Engineer: The target is a DUF2771 domain-containing protein from an Actinomycetota bacterium, possibly just one domain of it: MKKMAGVVLAVAATAALASCEKPPPGVTVFTGTTSERLAPTCFSWDGQIDPQQCLNDAAQKAASGQTARLSVVPENVVGISVDPAIAEQGWYPSIAGQRLSQEEITETYFRFSFPRVPANPQGYPLAIISEGEQKGVWAVRMDVQGG

The starting design is a 74-residue minibinder: SEIEETLADILIIIFLYKGMADKQGDEKRIKFAEKIFKKLNKALKEKDPKKKLKMLKKILKELRKEYEKFLAEQ

The two are predicted to dock like this:
Amino acid sequence: MKKMAGVVLAVAATAALASCEKPPPGVTVFTGTTSERLAPTCFSWDGQIDPQQCLNDAAQKAASGQTARLSVVPENVVGISVDPAIAEQGWYPSIAGQRLSQEEITETYFRFSFPRVPANPQGYPLAIISEGEQKGVWAVRMDVQGG
Amino acid sequence: SEIEETLADILIIIFLYKGMADKQGDEKRIKFAEKIFKKLNKALKEKDPKKKLKMLKKILKELRKEYEKFLAEQ
Repeated sequence: MKKMAGVVLAVAATAALASCEKPPPGVTVFTGTTSERLAPTCFSWDGQIDPQQCLNDAAQKAASGQTARLSVVPENVVGISVDPAIAEQGWYPSIAGQRLSQEEITETYFRFSFPRVPANPQGYPLAIISEGEQKGVWAVRMDVQGG
Repeated sequence: SEIEETLADILIIIFLYKGMADKQGDEKRIKFAEKIFKKLNKALKEKDPKKKLKMLKKILKELRKEYEKFLAEQ
């Protein structure tokens, strides 16, 4: 019980924050041993956002260094894990506006191989988009190591 | 699924390839990208998942070979 009491306390604190001001669901992106938990660029429980405007905003923020960053080694796998609420709505990944899946993903996990790319000091934005009844965009700037 | 992962690999590379070709006005490579898009559209209409995957893997192999050539010129 003592070990469980410590875990319960940490979970209760997280749940209390969610209960008070229902935080939006999150996305975790990872490659190798690095990861980033993303807050949304835009999110609406009622779908009252324009996902395309939000995507443009996220891309601009990524280019100017105003988003989280993920350091990517070329030819390595990049993984995407989404909270269950996002999977329930369906989502898709996009790199610089190019959607990476034909159908929306309803699983909590997806991965892709990141190829060698031309040098770009502004990096490569990865976005996760959900366009169900709830709408949201989560973005990270991928900075490529080496070349 | 393997179909979805193969498709994602194609879409990432063709996006980068087309972007570089457009930026340089490389008409030969723009036409190559258009050819790949046509093959991709045909593969995505295939109803048999085993045949669809085979078509996608062939596209990816052709695209990777050309992409590596183009990238080496940069």

How does it sit?

Analyst: Every structure and binding outcome here is a prediction from computer-built interfaces, not a measurement. Binder residues run to 74, and every target residue we name is numbered 75 or higher.

The binder's first helix lies across the target's strands and loops. Ala8, Leu11 and Ile12 gather around Leu100, Phe15 meets Ala96 and Gln98, and Glu5 forms a salt bridge with Arg111. Ile13, Leu16 and Met20 follow the loop from Pro115 to Pro118, which the third helix also reaches through Tyr67, Glu68 and Leu71.

Engineer: In the first helix, Glu4 grazes the target's Phe110, and Asp9 grazes Phe112 and Ser113. Would Glu4 to Tyr with Asp9 to Thr help or hurt?

Analyst: Hurt, by prediction. The mutant has no reliable placement on the target, so contacts cannot explain the loss. The starting design remains the parent sequence.

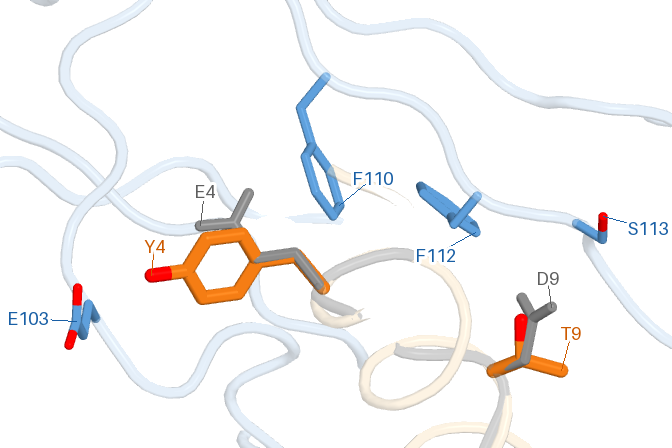
Glu4 to Tyr and Asp9 to Thr overlaid on the earlier pose near Phe110, Phe112 and Ser113, with old side chains gray, new ones orange and target residues blue. In every panel, a dashed line is a polar contact in that particular model; only those that persist from model to model count as bonds in the text.

Engineer: Met20 rests on the target's Pro118, and Leu71 on Arg116 and Pro118. Do Met20 to Arg and Leu71 to Glu make the binder stickier?

Analyst: No, it is predicted to be less sticky, with an uncertain pose. Charged groups probably make poorer partners for a proline ring than oily ones do.

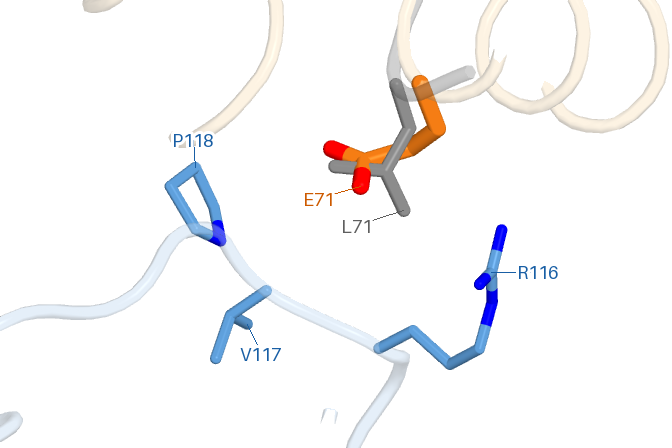
Leu71 to Glu overlaid on the earlier pose beside Arg116, Val117 and Pro118.

Engineer: Take Glu4 to Arg alone, at that glancing contact with Phe110. Does the mutant bind less or more avidly?

Analyst: Far more avidly, the prediction says, and it becomes the parent sequence. Arg4 forms a salt bridge with the target's Glu107 and lies against Phe110, although Ala8 loses Leu100. Reversing the charge likely turns repulsion from an acidic loop into attraction.

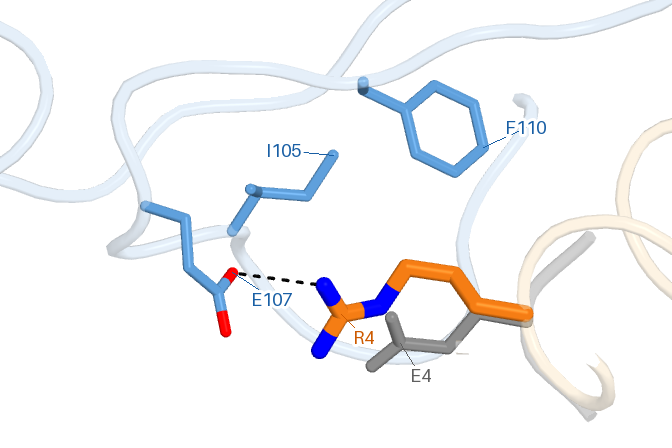
Glu4 to Arg with the target's Ile105, Glu107 and Phe110.

Engineer: Leu16 now only brushes Pro115, Val117 and Tyr124, while Leu71 leans on Arg116 and Pro118. Would Leu16 to Gln with Leu71 to Trp tighten or loosen the grip?

Analyst: Loosen the predicted grip greatly. The binder adopts a different pose, where Gln16 skims Pro118, Asn120 and Tyr124, and Trp71 finds no lasting partner. Either glutamine's polarity or tryptophan's bulk could be responsible.

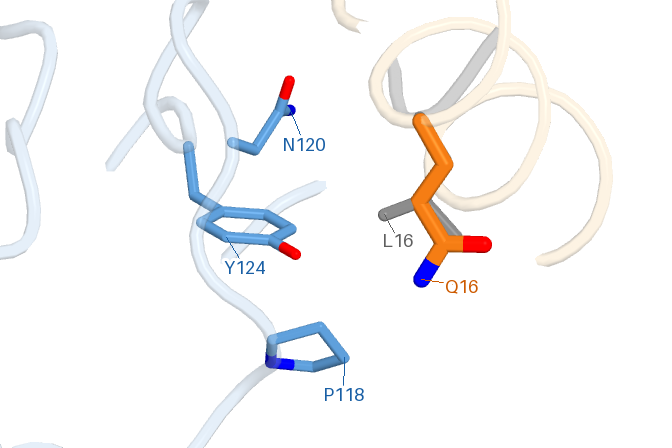
Leu16 to Gln near Pro118, Asn120 and Tyr124, with the old binder overlaid on the new pose.

Engineer: Arg4 engages Glu107 and Phe110, and its helix neighbor Leu7 touches Gln102. Do Arg4 to Lys and Leu7 to Glu improve binding?

Analyst: No, predicted binding is on a par, so the parent sequence stays. Lys4 keeps Phe110 without the salt bridge, while Glu7 meets Ser101 and hydrogen-bonds to Gln102's backbone. Glu5 adds Phe110 and Ala8 regains Leu100. This edge seems to tolerate a polar residue at position 7.

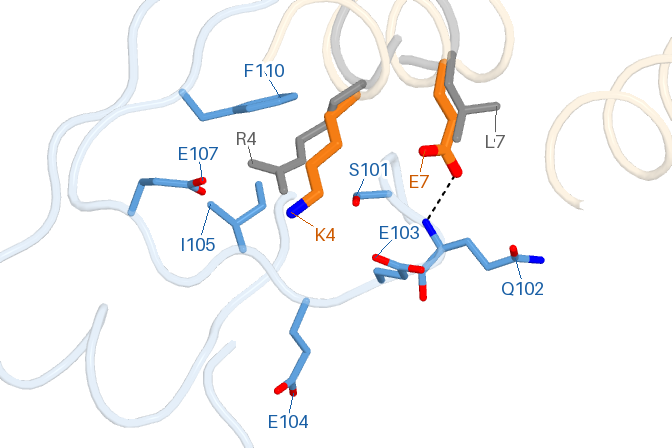
Arg4 to Lys and Leu7 to Glu with Ser101, Gln102, Glu107 and Phe110.

Engineer: Ile12 nestles among Ile95, Leu100, Phe112, Phe114 and Pro115. Phe37, in the second helix, has no consistent target contact. Would Ile12 to Leu with Phe37 to Glu bind better or worse?

Analyst: Better, as modelled, and both mutations join the parent sequence. Leu12 keeps Ile95, Phe112 and Pro115, Ala8 recovers Leu100, and Glu37 still has no steady partner. Leucine favors helices more than isoleucine does, which may help, but the contacts neither explain the gain nor assign it to one mutation.

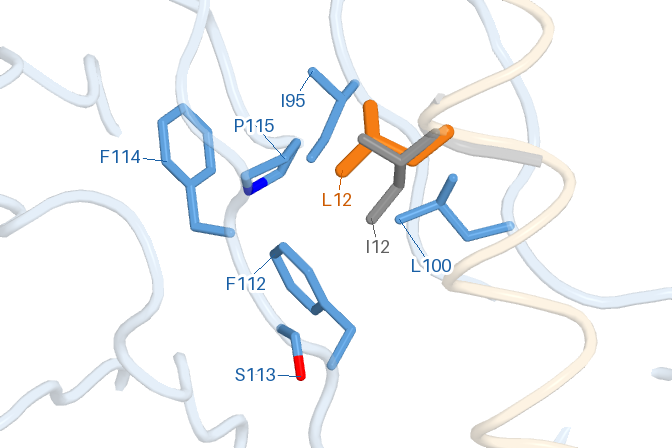
Ile12 to Leu among Ile95, Leu100, Phe112, Phe114 and Pro115.

Engineer: Phe15 covers Ala96 and Gln98, and Tyr67 hydrogen-bonds to Arg116's backbone. Would Phe15 to Ile with Tyr67 to Phe help or hurt?

Analyst: It is predicted to hurt. Ile15 keeps only Gln98, and Phe67, lacking the hydroxyl, trades its hydrogen bond for contact with Pro115. Leu16 gains Pro115 and Tyr124, but that apparently cannot offset the shorter side chain, the missing bond, or both.

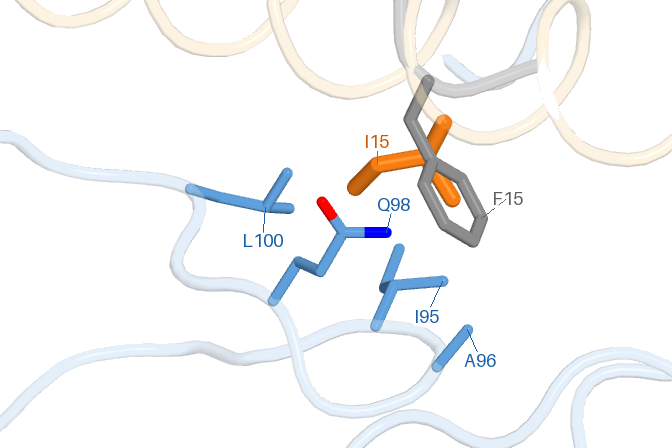
Phe15 to Ile beside Ile95, Ala96, Gln98 and Leu100.

Engineer: With Arg4 on Glu107 and Phe110, and Phe15 on Ala96 and Gln98, do Arg4 to Phe and Phe15 to Asn make it stickier?

Analyst: No, far less sticky in the prediction, and no dependable pose emerges. Giving up both a favorable charge and a broad aromatic contact is the likely cost.

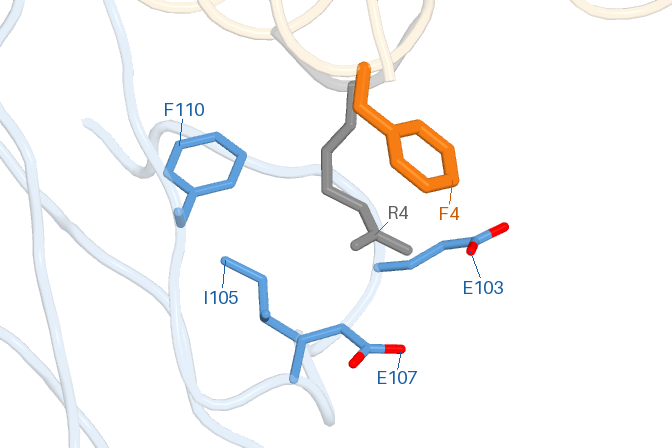
Arg4 to Phe near Glu103, Ile105, Glu107 and Phe110.

Engineer: Leu11 sits against the target's Leu100. Pair Leu11 to Glu with Arg4 to Glu, at the Glu107 salt bridge. Less or more avid?

Analyst: Expected binding is far less avid, and the placement is unclear. Position 4 would again bring acid toward acid, while position 11 would press a charge against a hydrophobic side chain.

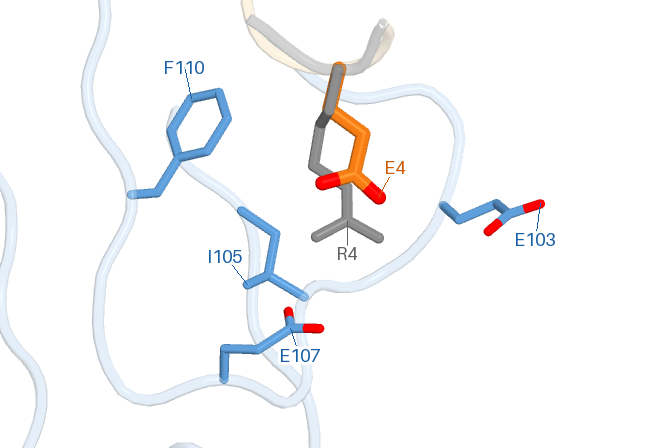
Arg4 to Glu overlaid on the earlier pose near Glu103, Glu107 and Phe110.

Engineer: Would Arg4 to Lys by itself, facing Glu107 and Phe110, tighten or loosen the grip?

Analyst: Neither, by prediction, and Arg4 stays. Lys4 touches Phe110 but makes no salt bridge. That suggests positive charge near the acidic loop matters more than this particular pairing.

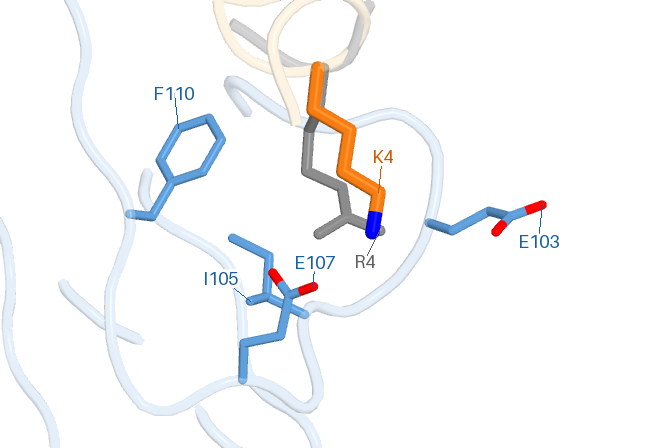
Arg4 to Lys near Glu103, Glu107 and Phe110.

Engineer: Ala8 tucks against Leu100 and Phe110, and Tyr67 bonds to Arg116's backbone. Does Ala8 to His with Tyr67 to Gln improve binding?

Analyst: No, predicted binding declines sharply, without a trustworthy pose. Histidine may not fit where a methyl group sat, and glutamine may not reach the backbone as tyrosine does.

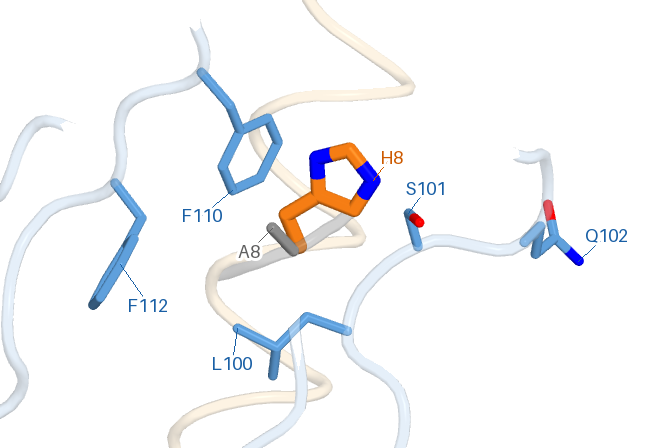
Ala8 to His near Leu100, Phe110 and Phe112.

Engineer: Asp9 now hydrogen-bonds to Ser113's backbone. Would Asp9 to Ser bind better or worse when combined with Arg4 to Phe, at the Glu107 and Phe110 contact?

Analyst: Far worse, as computed, with no convincing placement. Both mutants carrying Phe4 fare badly, consistent with a preference for positive charge, though shortening Asp9 could also contribute.

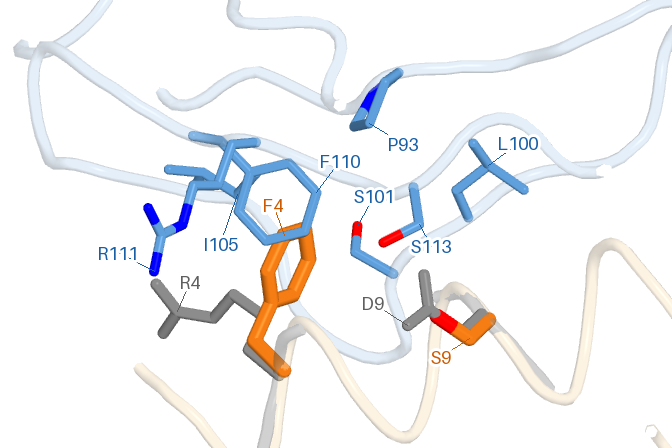
Arg4 to Phe and Asp9 to Ser overlaid on the earlier pose near Ile105, Phe110 and Ser113.

Engineer: Would Leu11 to Asn alone, opposite Leu100, help or hurt?

Analyst: Hurt badly, in the model. Asn11 only skims Gln98 and Leu100. Asparagine is close to leucine in size but polar, so the loss of hydrophobic contact is the probable cause.

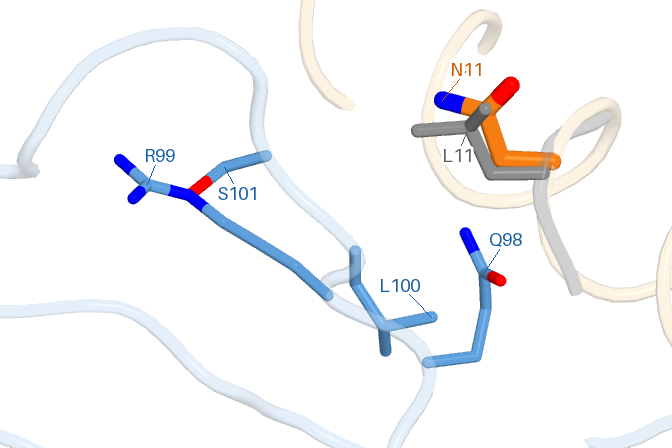
Leu11 to Asn beside Gln98, Arg99 and Leu100.

Engineer: Glu5 lies along Arg111 and forms a salt bridge with it, and Leu71 meets Arg116 and Pro118. Do Glu5 to Phe and Leu71 to Met make it stickier?

Analyst: Yes, stickier by prediction, and this becomes the parent sequence. Phe5 spreads over Tyr109, Phe110 and Arg111, and Met71 adds Val117. Leu12 gains Phe114, and Leu16 and Tyr67 gain Pro115, while Arg4 leaves Phe110. Broader nonpolar packing seems to outweigh the lost salt bridge, though neither mutation can be credited alone.

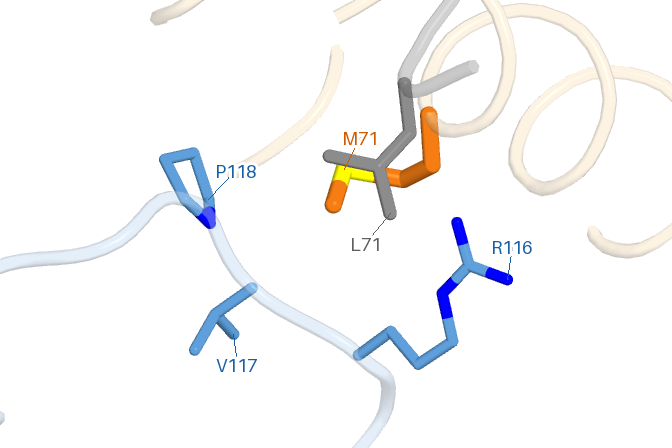
Leu71 to Met with Arg116, Val117 and Pro118.

Engineer: Leu11 contacts Leu100, and Leu16 contacts Pro115 and Val117. With Leu11 to Phe and Leu16 to Tyr, is binding less or more avid?

Analyst: Predicted binding is far less avid. The pose shifts, leaving Phe11 just brushing Gln98 and Tyr16 just brushing Tyr124. Leu12 loses Phe114, and Ile13 and Tyr67 lose Pro115. One or both rings may push the helix out of place.

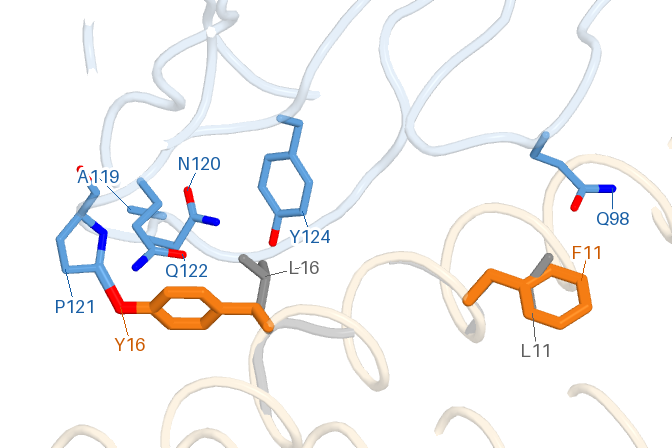
Leu11 to Phe and Leu16 to Tyr near Gln98 and Tyr124, with the old binder overlaid on the new pose.

Engineer: Would Ala8 to Glu, against Leu100 and Phe110, tighten or loosen the grip?

Analyst: It is expected to loosen it greatly, and the pose becomes uncertain. This snug hydrophobic spot probably has little room for a longer side chain, especially a charged one.

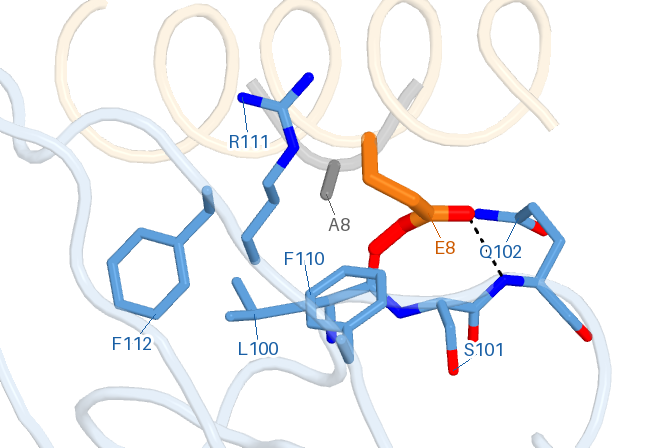
Ala8 to Glu near Leu100, Phe110 and Phe112.

Engineer: Does Leu16 to Phe alone, over Pro115 and Val117, improve binding?

Analyst: No, modelled binding is about level, so Leu16 stays. Phe16 adds Phe114 and Tyr124, and Leu12 reaches Leu100, but Met71 loses Pro118. A ring can fit here, which suggests that the earlier Tyr16 mutant suffers from its hydroxyl or from Phe11.

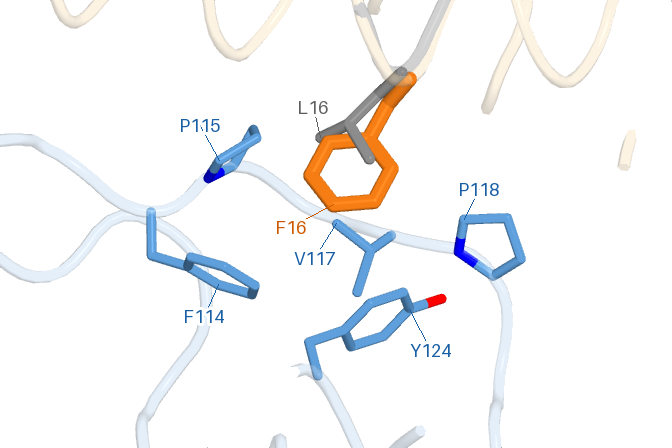
Leu16 to Phe among Phe114, Pro115, Val117 and Tyr124.

Engineer: Ala8 touches Leu100 and Phe110, and Phe15 touches Ala96 and Gln98. Would Ala8 to Val with Phe15 to Leu bind better or worse?

Analyst: Far worse, by prediction, with no settled pose. Even valine may be too bulky at position 8, but the missing ring at 15 clouds that reading.

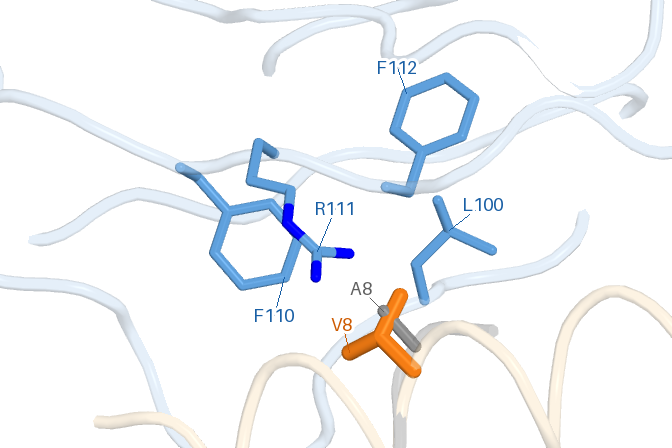
Ala8 to Val near Leu100, Phe110 and Phe112.

Engineer: Phe5 spans Tyr109, Phe110 and Arg111. Would Phe5 to Asn help or hurt, together with Phe15 to Leu at Ala96 and Gln98?

Analyst: Hurt considerably, as computed. Asn5 makes only faint contact with Phe110 and Arg111, and Leu15 swaps Ala96 for Ile95 while keeping Gln98. Arg4 gains Ile105 and Phe110, and Leu16 gains Tyr124, yet these apparently cannot replace the rings. Leu15 does permit a pose here, hinting that Val8 unsettles the previous mutant.

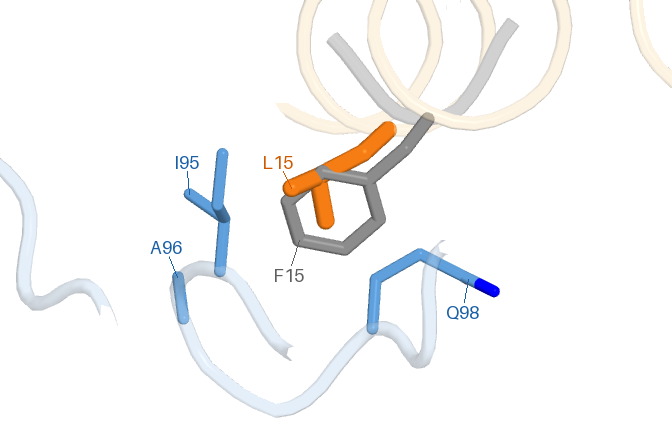
Phe15 to Leu beside Ile95, Ala96 and Gln98.

Engineer: Which design comes out best overall?

Analyst: The one carrying Glu4 to Arg, Glu5 to Phe, Ile12 to Leu, Phe37 to Glu and Leu71 to Met. It has a confidently modelled interface and is predicted to bind far better than the start: SEIRFTLADILLIIFLYKGMADKQGDEKRIKFAEKIEKKLNKALKEKDPKKKLKMLKKILKELRKEYEKFMAEQ

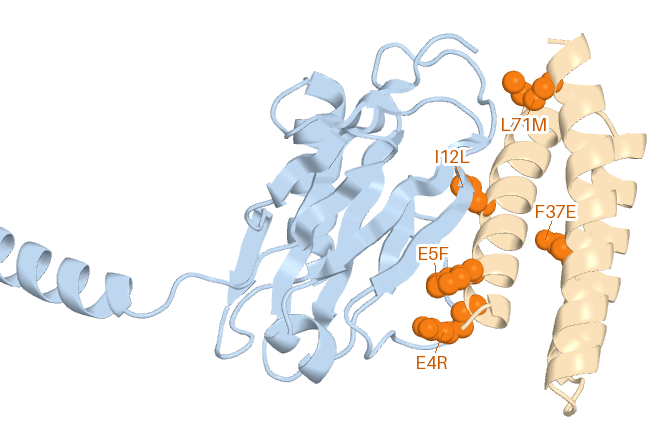
The final complex, with the target pale blue, the binder pale orange and side chains that differ from the start as orange spheres.

Engineer: What does this target want from a binder?

Analyst: The predictions favor a hydrophobic helix face with a positive charge at one end. On the evidence of single mutations, position 4 prefers Arg or Lys near the target's Glu107, position 8 prefers alanine to glutamate, and position 11 prefers leucine to asparagine against Leu100. Position 16 accepts Leu or Phe over Pro115 and Val117.

Paired mutations, less decisively, favor rings at 5, across Tyr109 to Arg111, and at 15, over Ala96 and Gln98. They also support Leu12 against Ile95 and Phe112, nonpolar Met20 and Met71 by Pro118, and Asp9 and Tyr67 for hydrogen bonds to the target's backbone.

The predictions argue against acid at 4, anything larger than alanine at 8, polar residues at 11, and charges beside Pro118. Extra contacts alone are a poor guide, since Phe16 adds some without improving predicted binding.